Nanobody mutations against dTDP-4-dehydrorhamnose 3,5-epimerase

The target was dTDP-4-dehydrorhamnose 3,5-epimerase: MINKKFTNRKIRDCNFEGVKFIEQDAYQDHRGYYYTVYDDTIDSKNNYVRDKISSSSKNVLRGIHGDYKTTKLITCVHGEVYCVIVDNREDSETFAEWSWEILSLHNRNILVLPPGVGLSYLILSESANILYKWAYDGDYPDIDEQFTLKWDDPILDIYWPIDKPILQPRDS

The starting nanobody, numbered sequentially rather than by an antibody scheme, was: DVQLQESGGGLVQAGGSLRLSCAASGSVSSLRSMGWWRQAPGKEREFVARIIRQKYIFLADSVKGRFTISIDSAENTLALQMNRLKPEDTAVYYCFARNDNHYWGQGTQVTVSS

The two are predicted to dock like this:
Amino acid sequence: MINKKFTNRKIRDCNFEGVKFIEQDAYQDHRGYYYTVYDDTIDSKNNYVRDKISSSSKNVLRGIHGDYKTTKLITCVHGEVYCVIVDNREDSETFAEWSWEILSLHNRNILVLPPGVGLSYLILSESANILYKWAYDGDYPDIDEQFTLKWDDPILDIYWPIDKPILQPRDS
Amino acid sequence: DVQLQESGGGLVQAGGSLRLSCAASGSVSSLRSMGWWRQAPGKEREFVARIIRQKYIFLADSVKGRFTISIDSAENTLALQMNRLKPEDTAVYYCFARNDNHYWGQGTQVTVSS
């Protein structure tokens, strides 16, 4: 039987204005499970125009990246990550604050981030795949609409569960 | 949990100075940031200055070089020294503080006459 019980989601606002955290059930039977990542009950107002997948190995840290144009929906479709978001909106009450969530295949949790919220994650499992859905009007954000914050920025004072993550040069 | 009491607002001529103070009481040791926001008539509230973990200072572009923010940790008092005031600085100035919750003061009026 497909799945009248599993169309419900629990949506809560996070500490940062406009950030949503979504927990949802999967339809499950003896063969496995499936669940809906996106439909208009999550976000009907944004025009999602680009989907991306990253695949990364254990101890890789991606981020902190963002821009002032894009809304992002993020979920882990394989593995497990320690996800850190940062409010980089200067006019926000929570500017320079950060929050964390575990995103994993097993919890199916989803984050929706408004423009100006930075995204990062550290792979905890042997590998992880993160699905992104990006919503923006017009063209891809210009370089001057983008920002990068250092994972170990002393202003942010982020707790990371490891000392020496694997980084690309942009993120160090 | 945290109570904020502002003082120091008033009327001043353009080019003049004012010093705003905000005394914090209650559970103040948990505060991660404190700052000042302002709201002019008919406008949205805007950021002015903040200090994060009593160390990292951020000022809005419109006030850089004119305003200074400081904190007296012993007295849990936040100050905003406002120099070379302009008529466009006229607003209600609100003290703001944050930990897991957010706290606002009652506001103090600053009026800069030309």

All structures and binding effects here were computed, and only experiments could confirm them.

The first candidate, R50Y in CDR2, ranked far lower than the starting design. The arginine had hydrogen-bonded to the backbone of target E90 and S92 and rested against target F95. Tyrosine probably could not replace its spread of hydrogen-bond donors, although the variant gave no reliable pose to inspect.

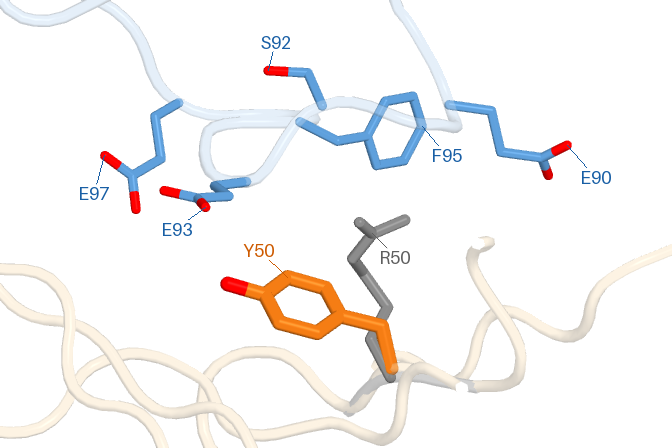
R50Y laid onto the earlier design's pose, with the old side chain gray, the new one orange and target E90, S92, E93, F95 and E97 blue. In every panel, a dashed line is a polar contact in that particular model; only those that persist from model to model count as bonds in the text.

R53I, also in CDR2, ranked far lower as well and could not be placed with confidence. R53 had touched target I155 and hydrogen-bonded to the backbone of target P154 and I155. An isoleucine side chain donates no hydrogen bonds, a likely handicap at this loop.

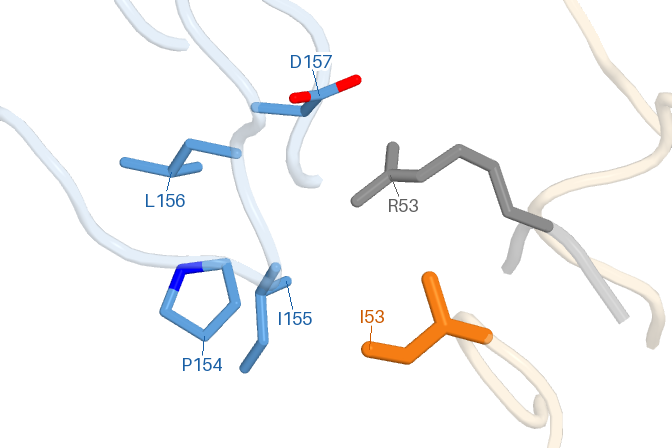
R53I beside target P154, I155, L156 and D157.

With S33Q in CDR1, the nanobody was predicted to bind more tightly. Serine had made no consistent contact, whereas glutamine hydrogen-bonded to the backbone of target F95, presumably thanks to its longer reach. This candidate became the current lead.

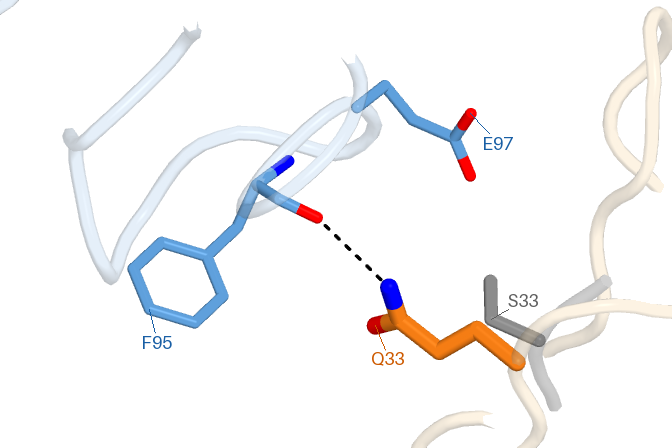
S33Q beside target F95 and E97.

F96K/R98T, in CDR3, ranked far below the current lead. Binder F96 had lain against target E93, while R98 had contacted target T94 and formed a salt bridge with target E97. The pair removed an aromatic surface and a long, charged side chain, but with no trustworthy pose and both changed at once, neither could be singled out.

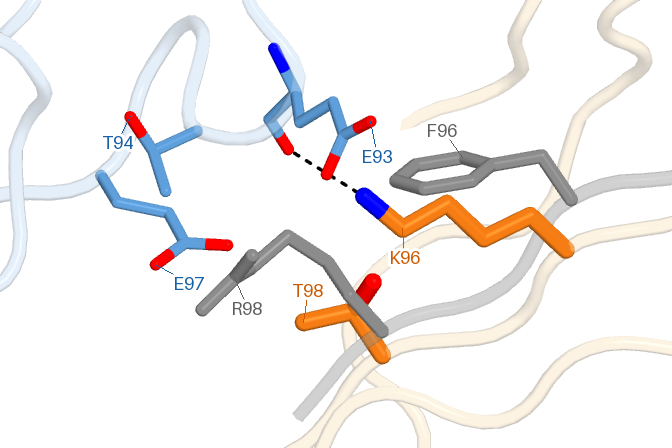
F96K/R98T beside target E93, T94 and E97.

Q54N/H102K ranked higher and became the current lead. Neither glutamine nor asparagine at CDR2 position 54 held a stable contact. In CDR3, H102 had only grazed target E93 in the previous lead, whereas lysine lay along it and formed a salt bridge. That charge pairing was a plausible source of the gain, though the mutations were not tested separately.

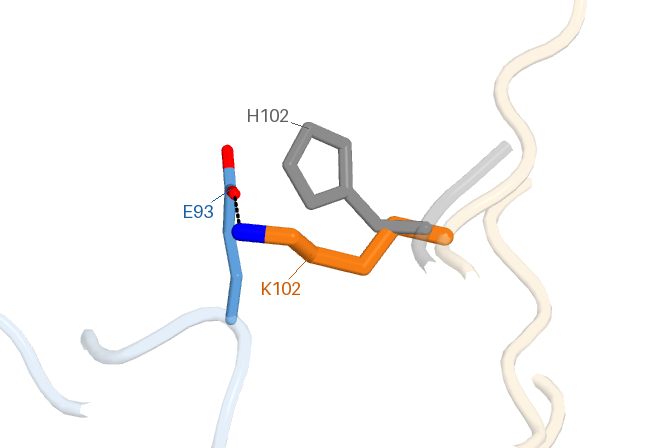
H102K beside target E93.

The CDR3 pair R98H/K102H was predicted to bind much more weakly. Histidine at 98 kept the hydrogen bond to the backbone of target E93, and the new side chains hydrogen-bonded to target E97 and E93, respectively. However, the salt bridges to those glutamates disappeared, and binder framework residue F47 lost contact with target E90. Histidine is mostly uncharged at neutral pH, so losing both charges together may have been costly.

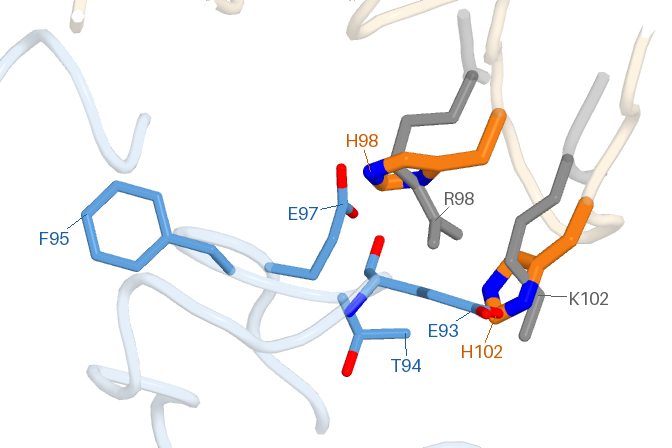
R98H/K102H beside target E93, T94, F95 and E97.

R53Y/F96W also ranked far lower. In the current lead, R53 had hydrogen-bonded to the backbone of target I155 and touched target D157; tyrosine merely rested on I155. Tryptophan at 96 met target E93 as phenylalanine had. The lost hydrogen bond echoed R53I, but the bulkier ring at 96 could also have contributed.

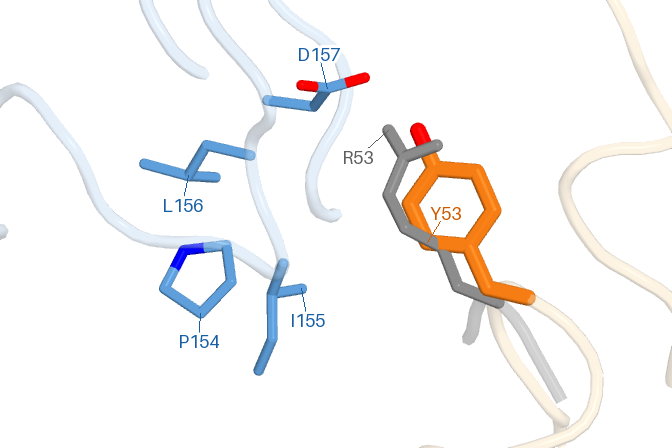
R53Y beside target P154, I155, L156 and D157.

R98V left the ranking about unchanged and was not carried forward. Valine still touched target E97 but gave up the salt bridge, the contact with target T94 and the hydrogen bond to the backbone of target E93. Binder F47 again left target E90. Binder Q33 gained a hydrogen bond to E97, perhaps compensating. Losing R98 alone therefore seemed unlikely to explain the earlier drops involving it.

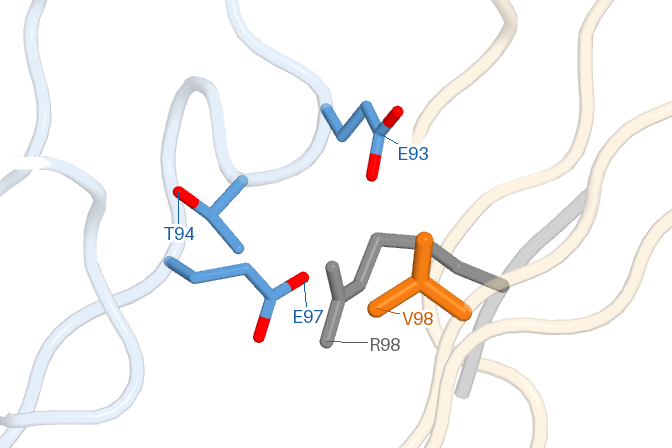
R98V beside target E93, T94 and E97.

The candidate carrying R32H in CDR1 was predicted to bind far more weakly. Arginine's salt bridge with target E97 became a simple contact. In the binder framework, W37 lost touch with target D91 and S92, while W104 gained a hydrogen bond to target E93. Set beside R98V, this suggested that R32 was the more important charged partner for E97.

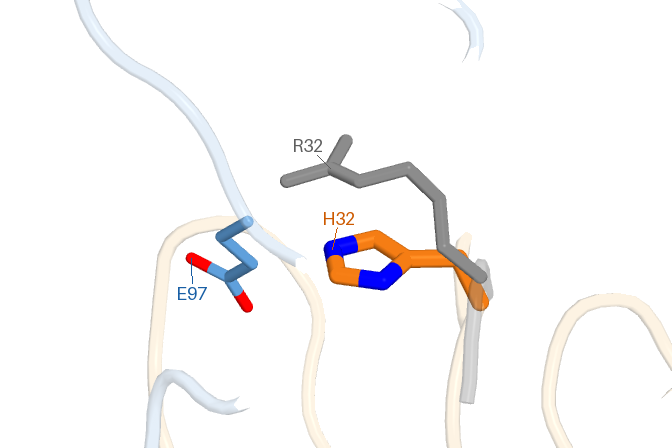
R32H beside target E97.

K102S ranked higher and took over as the current lead. Serine replaced lysine's salt bridge to target E93 with a hydrogen bond. Elsewhere, binder Q33 bonded to the backbone of E93, the backbone of binder F47 bonded to target D91, and binder R53 gained contact with target I155, although binder W37 left target D91 and S92. The smaller side chain may have let the surfaces settle together differently; a positive charge at 102 was evidently not required.

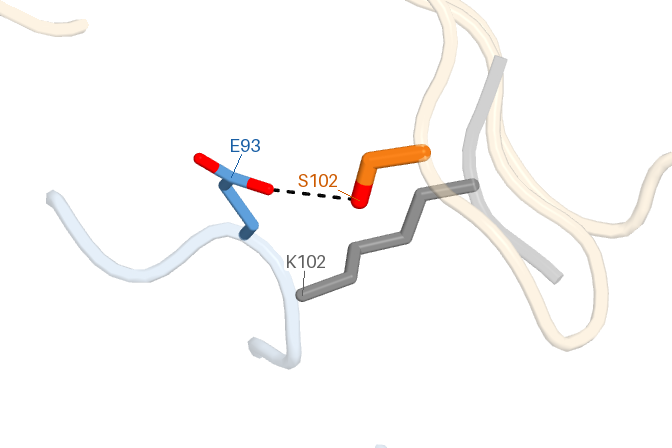
K102S beside target E93.

S102D ranked far lower. Where serine had donated a hydrogen bond, aspartate put a negative charge close to target E93, making repulsion the likely cause. Binder R53 also lost its side-on contact with target I155.

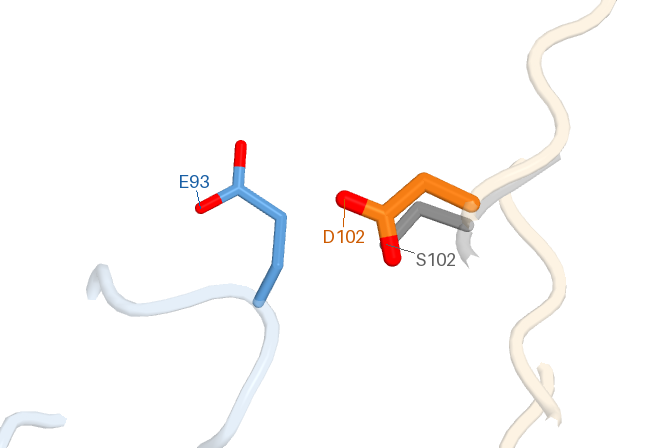
S102D beside target E93.

For F96W/S102Y, predicted binding was much weaker. Both rings touched target E93, but serine's hydrogen bond was gone. Binder Q33 shifted from the backbone of E93 to target E97 and the backbone of target F95, binder F47 lost its hold on target E90 and D91, and binder W37 regained target S92. The extra bulk may have displaced the interface, though neither mutation was tested alone.

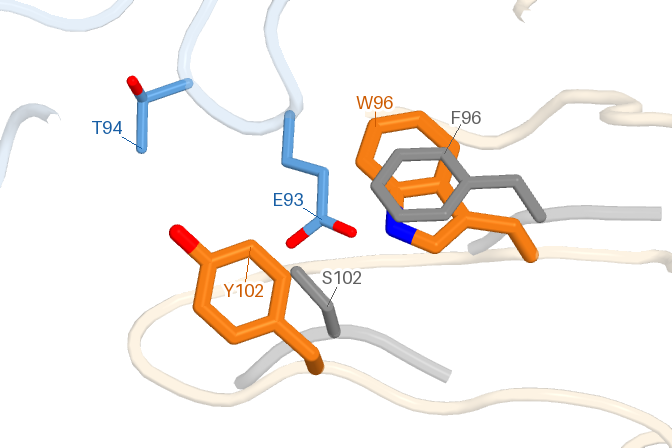
F96W/S102Y beside target E93 and T94.

R53K ranked about level with the current lead, which was retained. Lysine preserved the hydrogen bonds to the backbone of target P154 and I155, trading arginine's nonpolar contact with I155 for a salt bridge with target D157. Unlike isoleucine or tyrosine, it offered a long, positively charged donor, apparently what this loop suited.

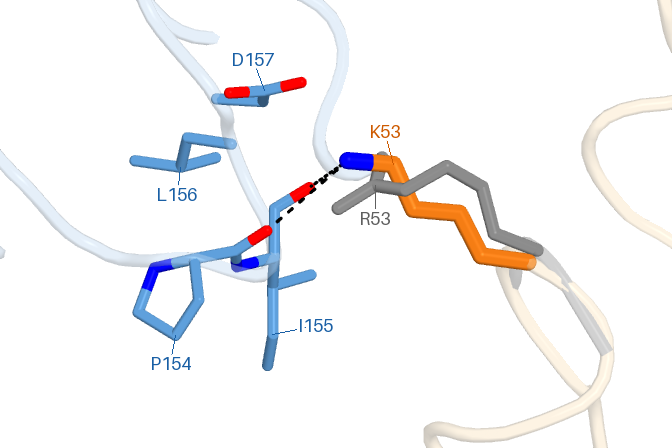
R53K beside target P154, I155, L156 and D157.

F96R was predicted to bind much more weakly. Arginine kept the contact with target E93 and added a hydrogen bond to its backbone, but formed no salt bridge. Meanwhile, binder S102 lost its bond to E93, binder F47 lost its bond to target D91, and binder Q33 moved from the backbone of E93 to that of target F95. Phenylalanine's shape may have supported these surrounding contacts better than a flexible, charged chain could.

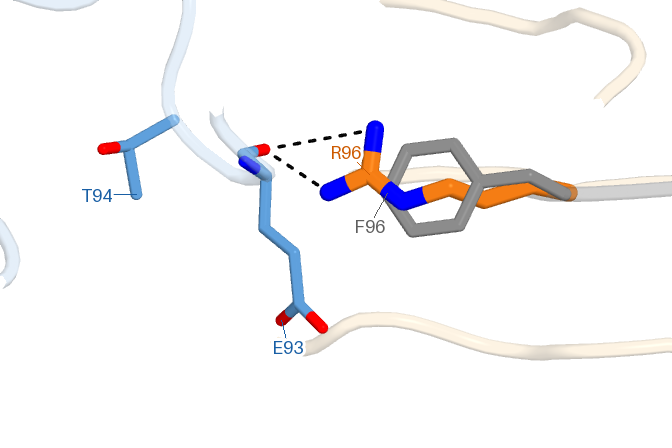
F96R beside target E93 and T94.

M34I/R53K made no appreciable difference to the ranking and was not kept. Neither methionine nor isoleucine at CDR1 position 34 engaged the target consistently. Lysine again bonded to the target backbone, now at I155 and L156 rather than P154 and I155. Binder W37 regained target D91 and S92, binder I52 reached target A96, and binder F58 lost target I155, changes that seemed to balance out.

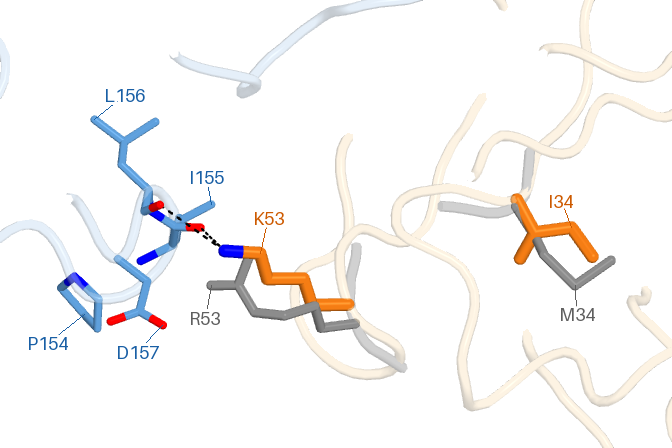
R53K, from the M34I/R53K candidate, beside target P154, I155, L156 and D157.

The best design overall was the K102S candidate, which differed from the start by S33Q/Q54N/H102S. It ranked far higher than the starting nanobody and had a confidently modelled interface.

Its sequence was: DVQLQESGGGLVQAGGSLRLSCAASGSVSSLRQMGWWRQAPGKEREFVARIIRNKYIFLADSVKGRFTISIDSAENTLALQMNRLKPEDTAVYYCFARNDNSYWGQGTQVTVSS

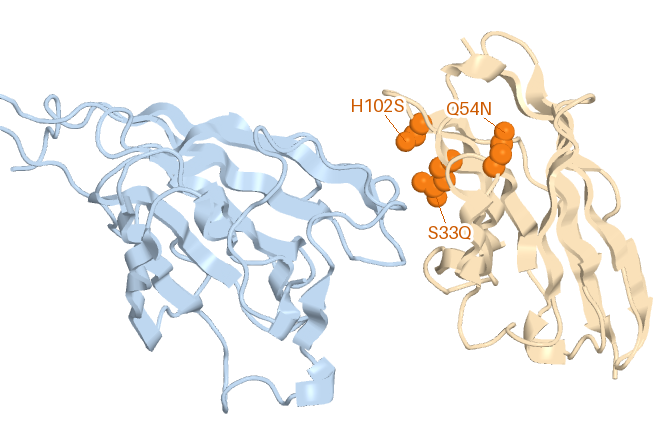
The final complex, with the target pale blue, the binder pale orange and the side chains that differ from the start as orange spheres.

The predictions favored a binder that met this acidic site with well-placed hydrogen-bond donors and selected positive charges. Binder R50 served the backbone of target E90 and S92, arginine or lysine at 53 served the backbone around target I155, and R32 paired with target E97 on its strand. Around target E93, the preferred combination was glutamine at 33, phenylalanine at 96 and a small hydrogen-bonding serine at 102. Binder R45 and W104 also met E93, F47 met target E90 and D91, and I52, Y56 and F58 covered the nonpolar patch of target F95, P154 and I155, though none of these was varied.

The predictions argued against a negative charge at binder position 102, arginine at 96, and giving up the charged donors at 32, 50 or 53. Tryptophan or lysine at 96 and tyrosine at 102 appeared only in lower-ranking pairs, so the case against them was less certain. Salt bridges were not equally valuable: the one from binder 98 could be given up with little predicted change, and the one from 102 with a predicted gain.